# Side-chain replacements in a minibinder against a VapC toxin

The target was a type II toxin-antitoxin system VapC family toxin from Sphingomonas: MIRALDTNILLRLLTGDDADQARVARSIIDEDFIVTATVFIETAWVLRSRYGWNRTKLAQGLRMVIDLPHAVSVPDHAAWAIDRLEAGADFADMMHIATAAGATRFATFDQGVAKKAGAAAPLSIETLA

The starting design was a 63-residue minibinder: RPLTPREAAIANARDMIEQAADSGGSPSFARQYLRFFADNHGLSPDDLDELLAELEEAFAARQ

Co-folded model of the target and the binder:
């Protein structure tokens, strides 16, 4: 059996703010699970906006999740996107680039996206006028 | 009597240590998680050192 995890499970795991639910979350990650890109984006936003986590702490937590031994599916290039988040990039933008499998370019009107994605971006960034 | 925030965090960490050791998981990962947990809850370096020692004993006892 493989579970897809909801944002709240990651929040309990990462924050430990509810001891009973954190215990349940810790048992859930001992069996195979997946985390989708939309859940990663929401988790990052909640931890930053609601829990006040800084970029370094947030990146550490997200890295721990993608490195869990039973994480059988996490978004492609999640490690790159997390590195960019720590460096100051908007995480949702980086995850949009990271998960654009099948595209040869990522098109945007935002000049900041190419700068934040950096030279190691998994997809060529096209800044439109 | 109610636990202080520090006492509650230590109790929670000990529960996590037992859960990790019982599951037969990686001691390396459990150490990484414990360090992250201690930081989240503002535990002192001395508290963390004690908990890390307890983690090692718990995994060793289940070998």
């Amino acid at each position: 059996m493989i579970r897809a995890l909801d944002t709240n499970i990651l929040l309990r795991l990462l924050t430990g703010d509810d001891a009973d639910q954190a215990r349940v979350a810790r048992s859930i990650i001992d069996e195979d699970f997946i985390v989708t890109a939309t859940v990663f984006i929401e988790t990052a936003w909640v931890l930053r906006s609601r829990y006040g986590w800084n970029r370094t702490k947030l990146a550490q937590g997200l890295r721990m999740v993608i490195d869990l031994p039973h994480a059988v599916s996490v978004p492609d290039h999640a490690a790159w996107a997390i590195d960019r988040l720590e460096a100051g990039a908007d995480f949702a933008d980086m995850m949009h680039i990271a998960t654009a499998a099948g595209a040869t370019r990522f098109a945007t009107f935002d000049q900041g996206v190419a700068k934040k994605a950096g030279a190691a971006a998994p997809l060529s960034i096209e800044t439109l006028a | 009597r109610p636990l202080t925030p520090r006492e509650a965090a230590i109790a929670n960490a000990r529960d996590m240590i037992e859960q990790a050791a019982d599951s037969g998981g990686s001691p390396s990962f459990a150490r990484q998680y414990l360090r992250f947990f201690a930081d989240n809850h503002g535990l002192s370096p001395d508290d963390l050192d004690e908990l890390l020692a307890e983690l090692e004993e718990a995994f060793a006892a289940r070998q």

The site was a largely helical face of the toxin. There, the binder's first helix met target Arg23 and Arg26 through Asp15, Met16 and Gln19. Its second helix laid Phe29, Tyr33 and Phe36 across a mostly nonpolar patch that included target Leu13, Leu14, Trp53, Met64 and Leu68, while binder Asn40 and His41 added hydrogen bonds.

All structures and binding outcomes here were predicted by a model, not measured. Each mutant was made from, and compared with, the best design so far, called the reference.

## Q19E

Replacing binder Gln19 with glutamate gave a predicted loss. The glutamine had hydrogen-bonded to the backbone of target Arg23 and to Arg26, against which it also rested. The mutant could not be placed reliably. An acid looks attractive beside arginines, but glutamate lacks the amide's hydrogen-bond donor, which may have mattered more.

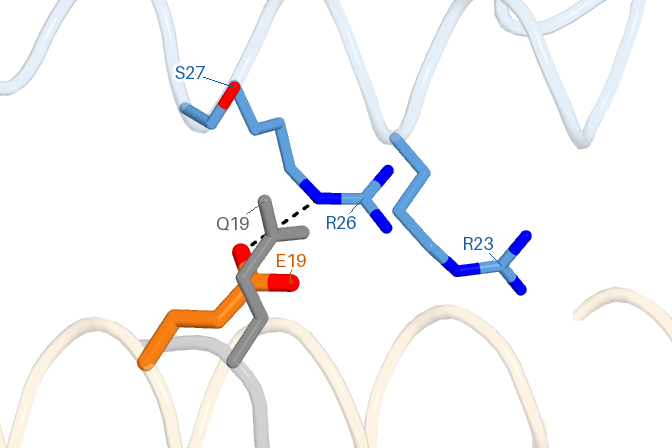
Q19E is shown near target Arg23, Arg26 and Ser27, with the old side chain gray, the new one orange and target residues blue. Only one of the repeated predictions is pictured each time, with dashes for its possible hydrogen bonds; the description keeps to bonds found in a majority of the models.

## Q19R

With arginine at binder position 19, the design was far less likely to bind, by the model. No trustworthy pose emerged. Arginine can donate hydrogen bonds, but it is longer than glutamine and would plausibly have been repelled by target Arg23 and Arg26.

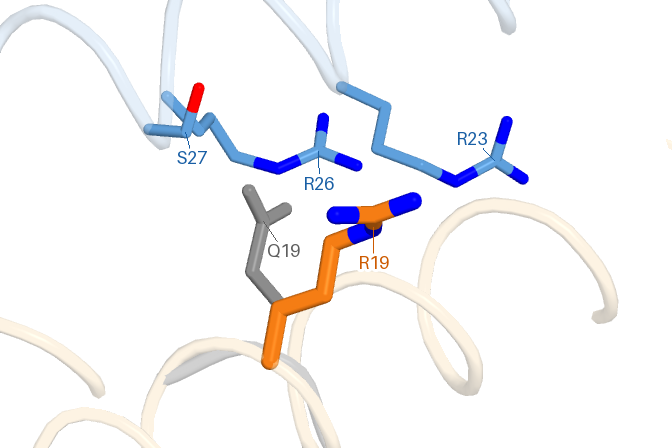
Q19R is laid onto the earlier design's pose, beside target Arg23, Arg26 and Ser27.

## M16N

The M16N mutant was inferior by the score. Binder Met16 had lain against target Arg26, and with asparagine the binder's placement became uncertain. An arginine has a hydrocarbon stem beneath its charged tip, and a short, polar side chain was probably a poor partner for it.

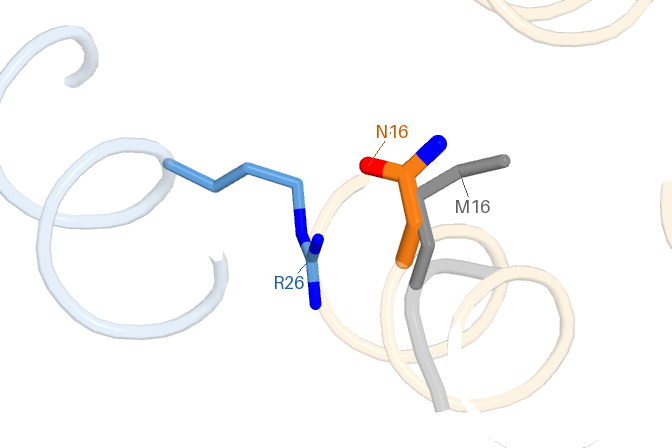
M16N is shown with target Arg26.

## Q19M

Methionine in place of binder Gln19 brought a large predicted loss, and the model settled on no dependable pose. Methionine is neutral and roughly glutamine's size, but cannot reproduce its hydrogen bonds to target Arg23 and Arg26. Together with the charged replacements, this suggested that the position needed a neutral amide. The starting design remained the reference.

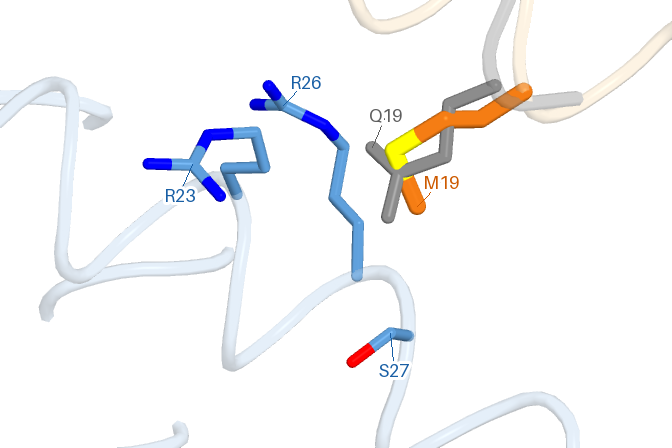
Q19M is shown with target Arg23, Arg26 and Ser27.

## M16I

Isoleucine at binder position 16 was superior by the score, and this mutant became the reference. Like methionine, it packed against target Arg26. Elsewhere, binder Phe29 reached target Ile29 and binder Tyr33 gained a hydrogen bond to Arg26, although binder Asp15 lost its salt bridge to that arginine. A stiffer, branched side chain may have offered a better-defined nonpolar surface.

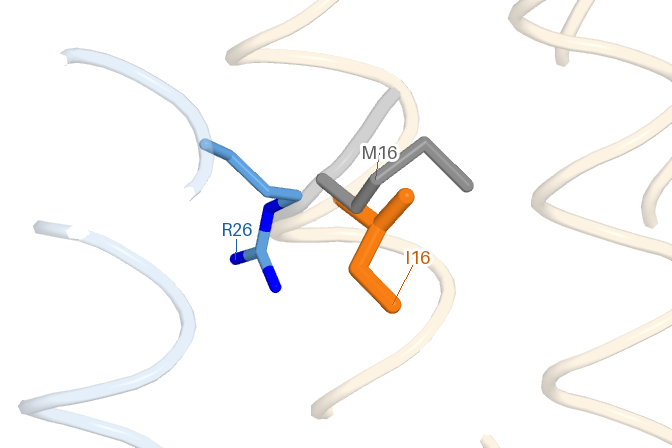
M16I is shown with target Arg26.

## S23Y

A predicted loss followed when binder Ser23 became tyrosine. The serine had only grazed target Asp30. The tyrosine leaned on target Ser27 instead, and the hydrogen bond from binder Tyr33 to target Arg26 disappeared. The ring may have been too bulky here, and the replacement was dropped.

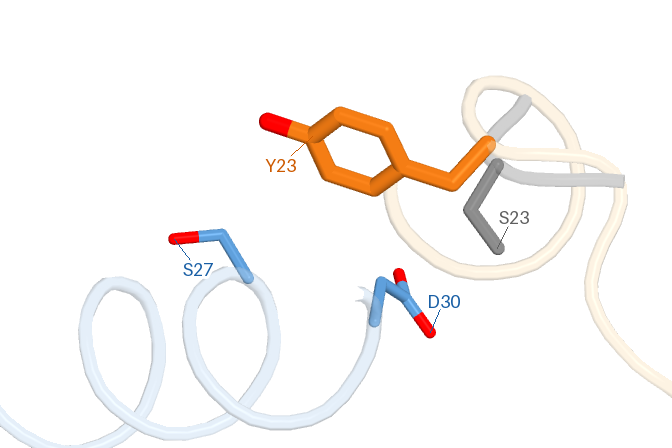
S23Y is shown with target Ser27 and Asp30.

## G25R

By the model, G25R made the design more likely to bind, and it was carried forward. Gly25, in a loop of the binder, had made no lasting contact. Arginine formed a salt bridge with target Asp30 and a hydrogen bond to the backbone of target Arg26, and binder Asp15 regained its salt bridge with Arg26. A long, positive side chain seemed suited to reaching the nearby acid.

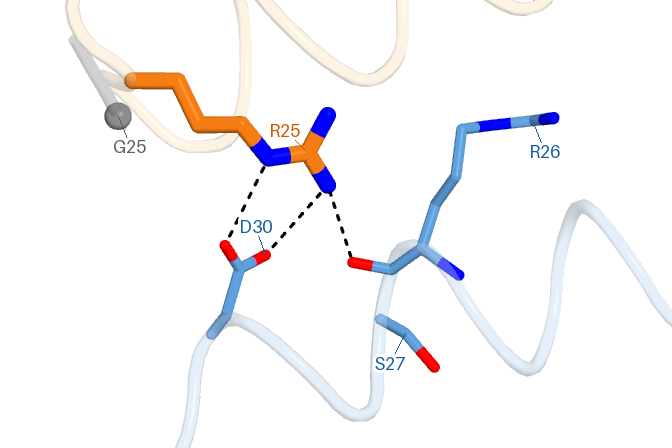
G25R is shown with target Arg26, Ser27 and Asp30.

## Q32R

Changing binder Gln32 to arginine produced a predicted gain, and the reference now carried M16I/G25R/Q32R. Glutamine had rested on target Met64. Arginine kept that contact, extended it to target Asp67 and formed a salt bridge there. It apparently suited a boundary where a stem could cover nonpolar surface while a charged tip met an acid.

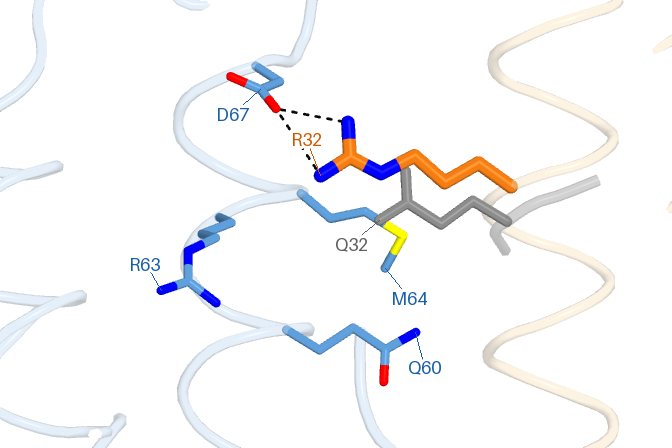
Q32R is shown with target Gln60, Arg63, Met64 and Asp67.

## Y33M

The Y33M mutant was far inferior by the score. Binder Tyr33 had packed against target Leu13, Arg26 and Met64 and hydrogen-bonded to the Leu13 backbone. Methionine kept only the Met64 contact. Binder Phe29 picked up target Asp67, but binder Asn40 lost a hydrogen bond to the backbone of target Thr15. Tyrosine probably tied the polar and nonpolar parts of the site together, though this mutant could not separate the ring's contribution from the hydroxyl's.

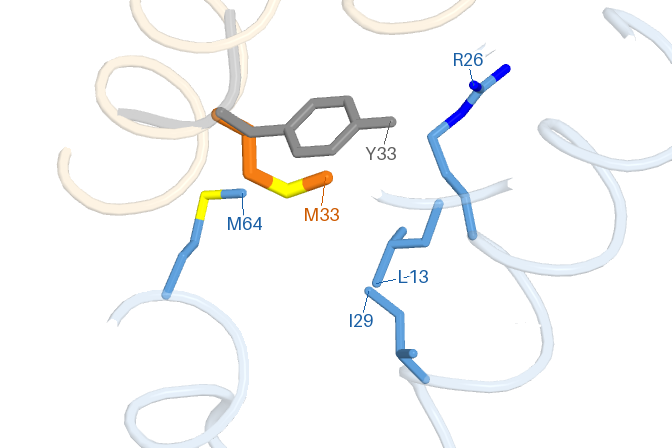
Y33M is shown with target Leu13, Arg26, Ile29 and Met64.

## I16M

Returning binder Ile16 to methionine left the design less likely to bind, by the model. Both side chains lay against target Arg26. Binder Asn12 gained a hydrogen bond to the backbone of target Gly16, while binder Phe29 lost contact with target Met64. The preference for isoleucine thus held in a changed background, perhaps through its effect on how the binder was seated.

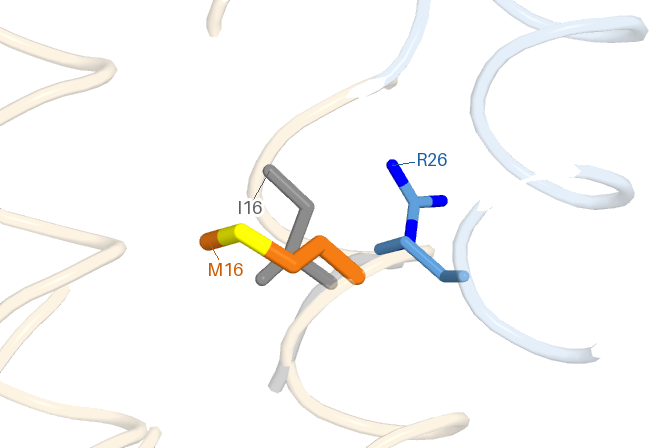
I16M is shown with target Arg26.

## R25G

Reverting binder Arg25 to glycine made little predicted difference. The salt bridge to target Asp30 and the hydrogen bond to the backbone of target Arg26 both vanished, at no clear cost. This cast doubt on how much the arginine contributed, at least with binder Arg32 present. The reference kept Arg25.

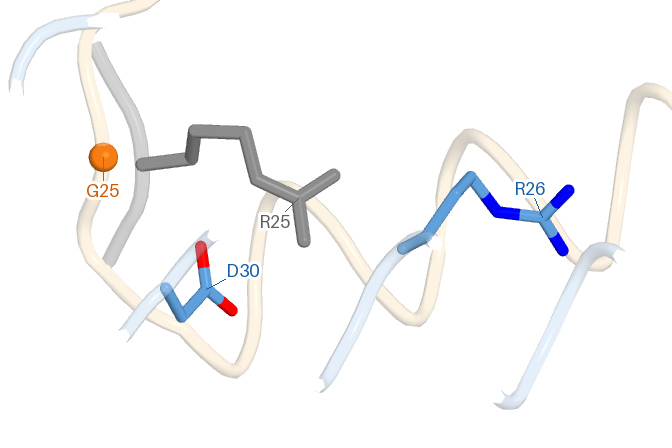
R25G is shown with target Arg26 and Asp30.

## F29Q

Glutamine at binder position 29 was about level with the reference by the score, and was not adopted. Phenylalanine had covered target Met64 and Leu68, whereas glutamine lay against target Pro69. That a polar side chain could stand in suggested that this position did not depend on an aromatic ring.

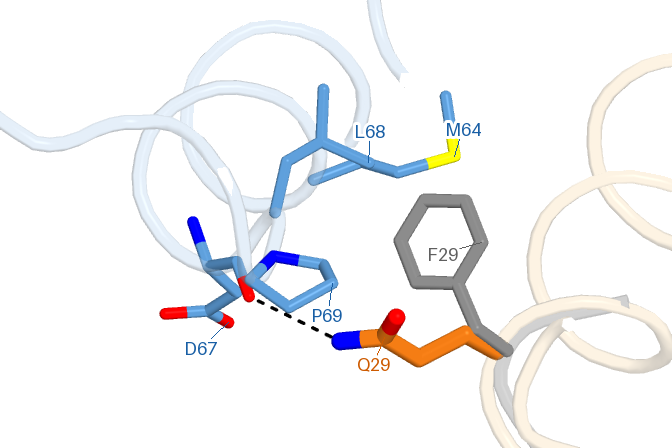
F29Q is shown with target Met64, Asp67, Leu68 and Pro69.

## S23L

Leucine in place of binder Ser23 caused a large predicted loss. Serine had brushed target Asp30, and leucine made only glancing contact with target Ser27 and Asp30, so the contacts did not explain a drop of this size. As with tyrosine, a larger, more hydrophobic side chain may have been unwelcome beside these polar residues.

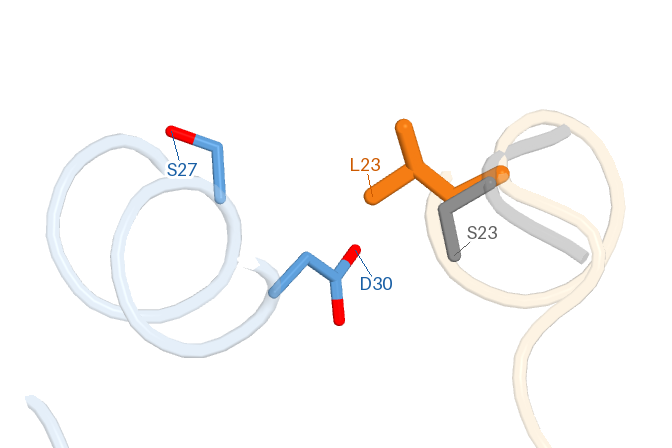
S23L is shown with target Ser27 and Asp30.

## R32I

With isoleucine replacing binder Arg32, the design was inferior by the score. Isoleucine packed against target Met64 and Leu68, but the salt bridge to target Asp67 was gone and the binder shifted. Binder Arg25 gained packing with target Asp30, as did binder Phe29 with target Ile29 and Pro69. However, binder Asp15 lost its salt bridges to target Arg23 and Arg26, and binder Arg25 its backbone hydrogen bond to Arg26. The pairing with Asp67 may therefore have helped hold the whole binder in register.

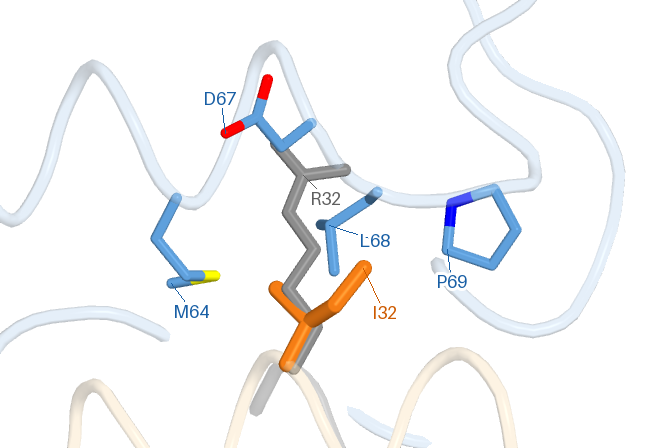
R32I is shown with the old binder laid onto the new pose, near target Met64, Asp67, Leu68 and Pro69.

## F29M

Methionine at binder position 29 yielded a predicted gain and joined the reference. Where phenylalanine had touched target Met64 and Leu68, methionine touched Asp67 and Leu68, and binder Ser23 now hydrogen-bonded to target Asp30. Since glutamine had only matched phenylalanine, a side chain both flexible and nonpolar may have fitted best.

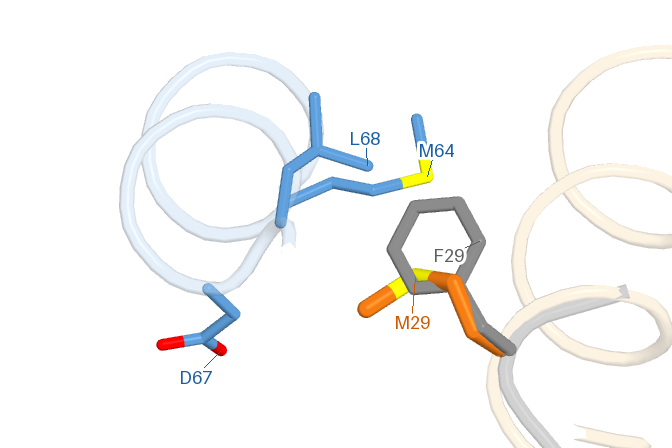
F29M is shown with target Met64, Asp67 and Leu68.

## N12Q

The N12Q mutant was more likely to bind, by the model, and became the reference. Binder Asn12 had only skimmed target Gly16, Ala19 and Arg26. Glutamine hydrogen-bonded to the Gly16 backbone and rested against Ala19. Its extra methylene probably brought the same amide chemistry within comfortable reach.

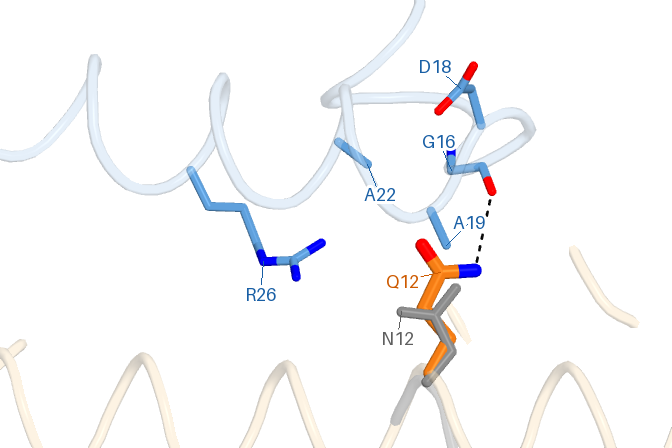
N12Q is shown with target Gly16, Asp18, Ala19, Ala22 and Arg26.

## D15W

Putting tryptophan at binder position 15 led to a large predicted loss. The aspartate had formed salt bridges with target Arg23 and Arg26, and the mutant had no reliable placement. Tryptophan can stack on arginine, but here the missing charge, the added bulk or both presumably outweighed that.

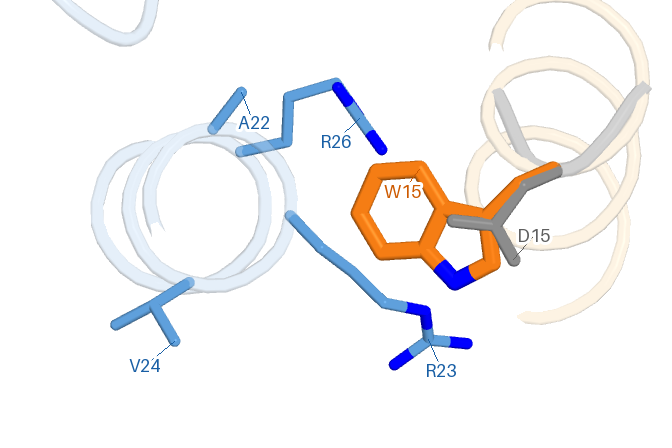
D15W is laid onto the earlier design's pose, beside target Ala22, Arg23, Val24 and Arg26.

## A11V

Replacing binder Ala11 with valine left the score essentially unchanged. Neither side chain made a persistent contact with the target, which probably explained the indifference. The reference kept alanine.

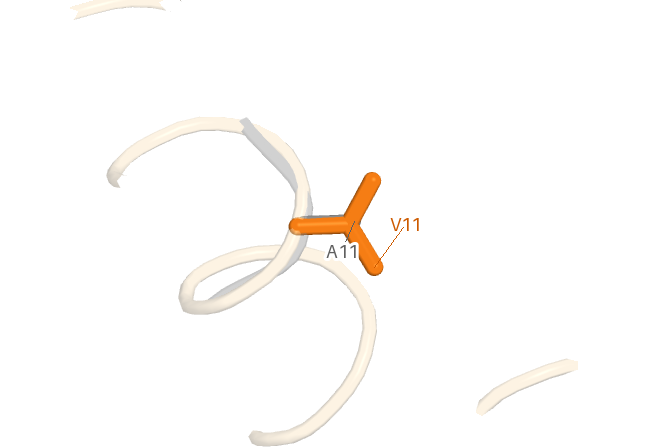
A11V is shown with no target residue close enough to be drawn.

## The resulting design

The best design overall carried N12Q/M16I/G25R/F29M/Q32R: RPLTPREAAIAQARDIIEQAADSGRSPSMARRYLRFFADNHGLSPDDLDELLAELEEAFAARQ

By the model, it was far more likely to bind than the starting design, and its interface was predicted with confidence.

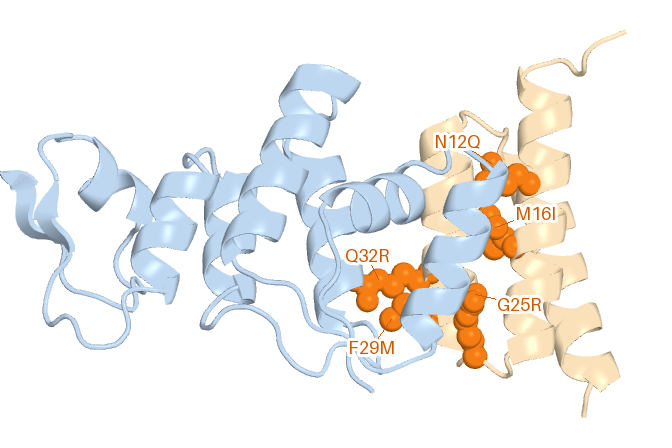
The whole final complex is shown with the target pale blue, the binder pale orange and side chains that differ from the start as orange spheres.

## What the predictions favored

Around target Arg23 and Arg26, the predictions favored a specific set of binder side chains: an acid at position 15, a branched nonpolar residue at 16 and a neutral amide at 19. Glutamine at binder position 12 added a hold on the backbone of target Gly16.

On the second helix, they favored tyrosine at binder position 33, spanning target Leu13, Arg26 and Met64, and arginine at 32, covering target Met64 and pairing with Asp67. Binder position 29 was more tolerant, with methionine preferred. Binder Phe36 lay against target Leu14, Trp53 and Met64, among others, while binder Asn40 and His41 hydrogen-bonded to target Lys57 and the Thr15 backbone, respectively, but none of these was varied. Binder Arg25 reached target Asp30, yet also sat near the like charge of target Arg26, and its benefit remained uncertain.

The changes to avoid in the binder, by these predictions, were trading Gln19 for a charged or nonpolar residue, Asp15 for a bulky aromatic, Ile16 for methionine, Tyr33 for methionine or Arg32 for isoleucine. A short polar residue at position 16 was also disfavored, as was bulk at position 23, where a small serine able to hydrogen-bond to target Asp30 was preferred.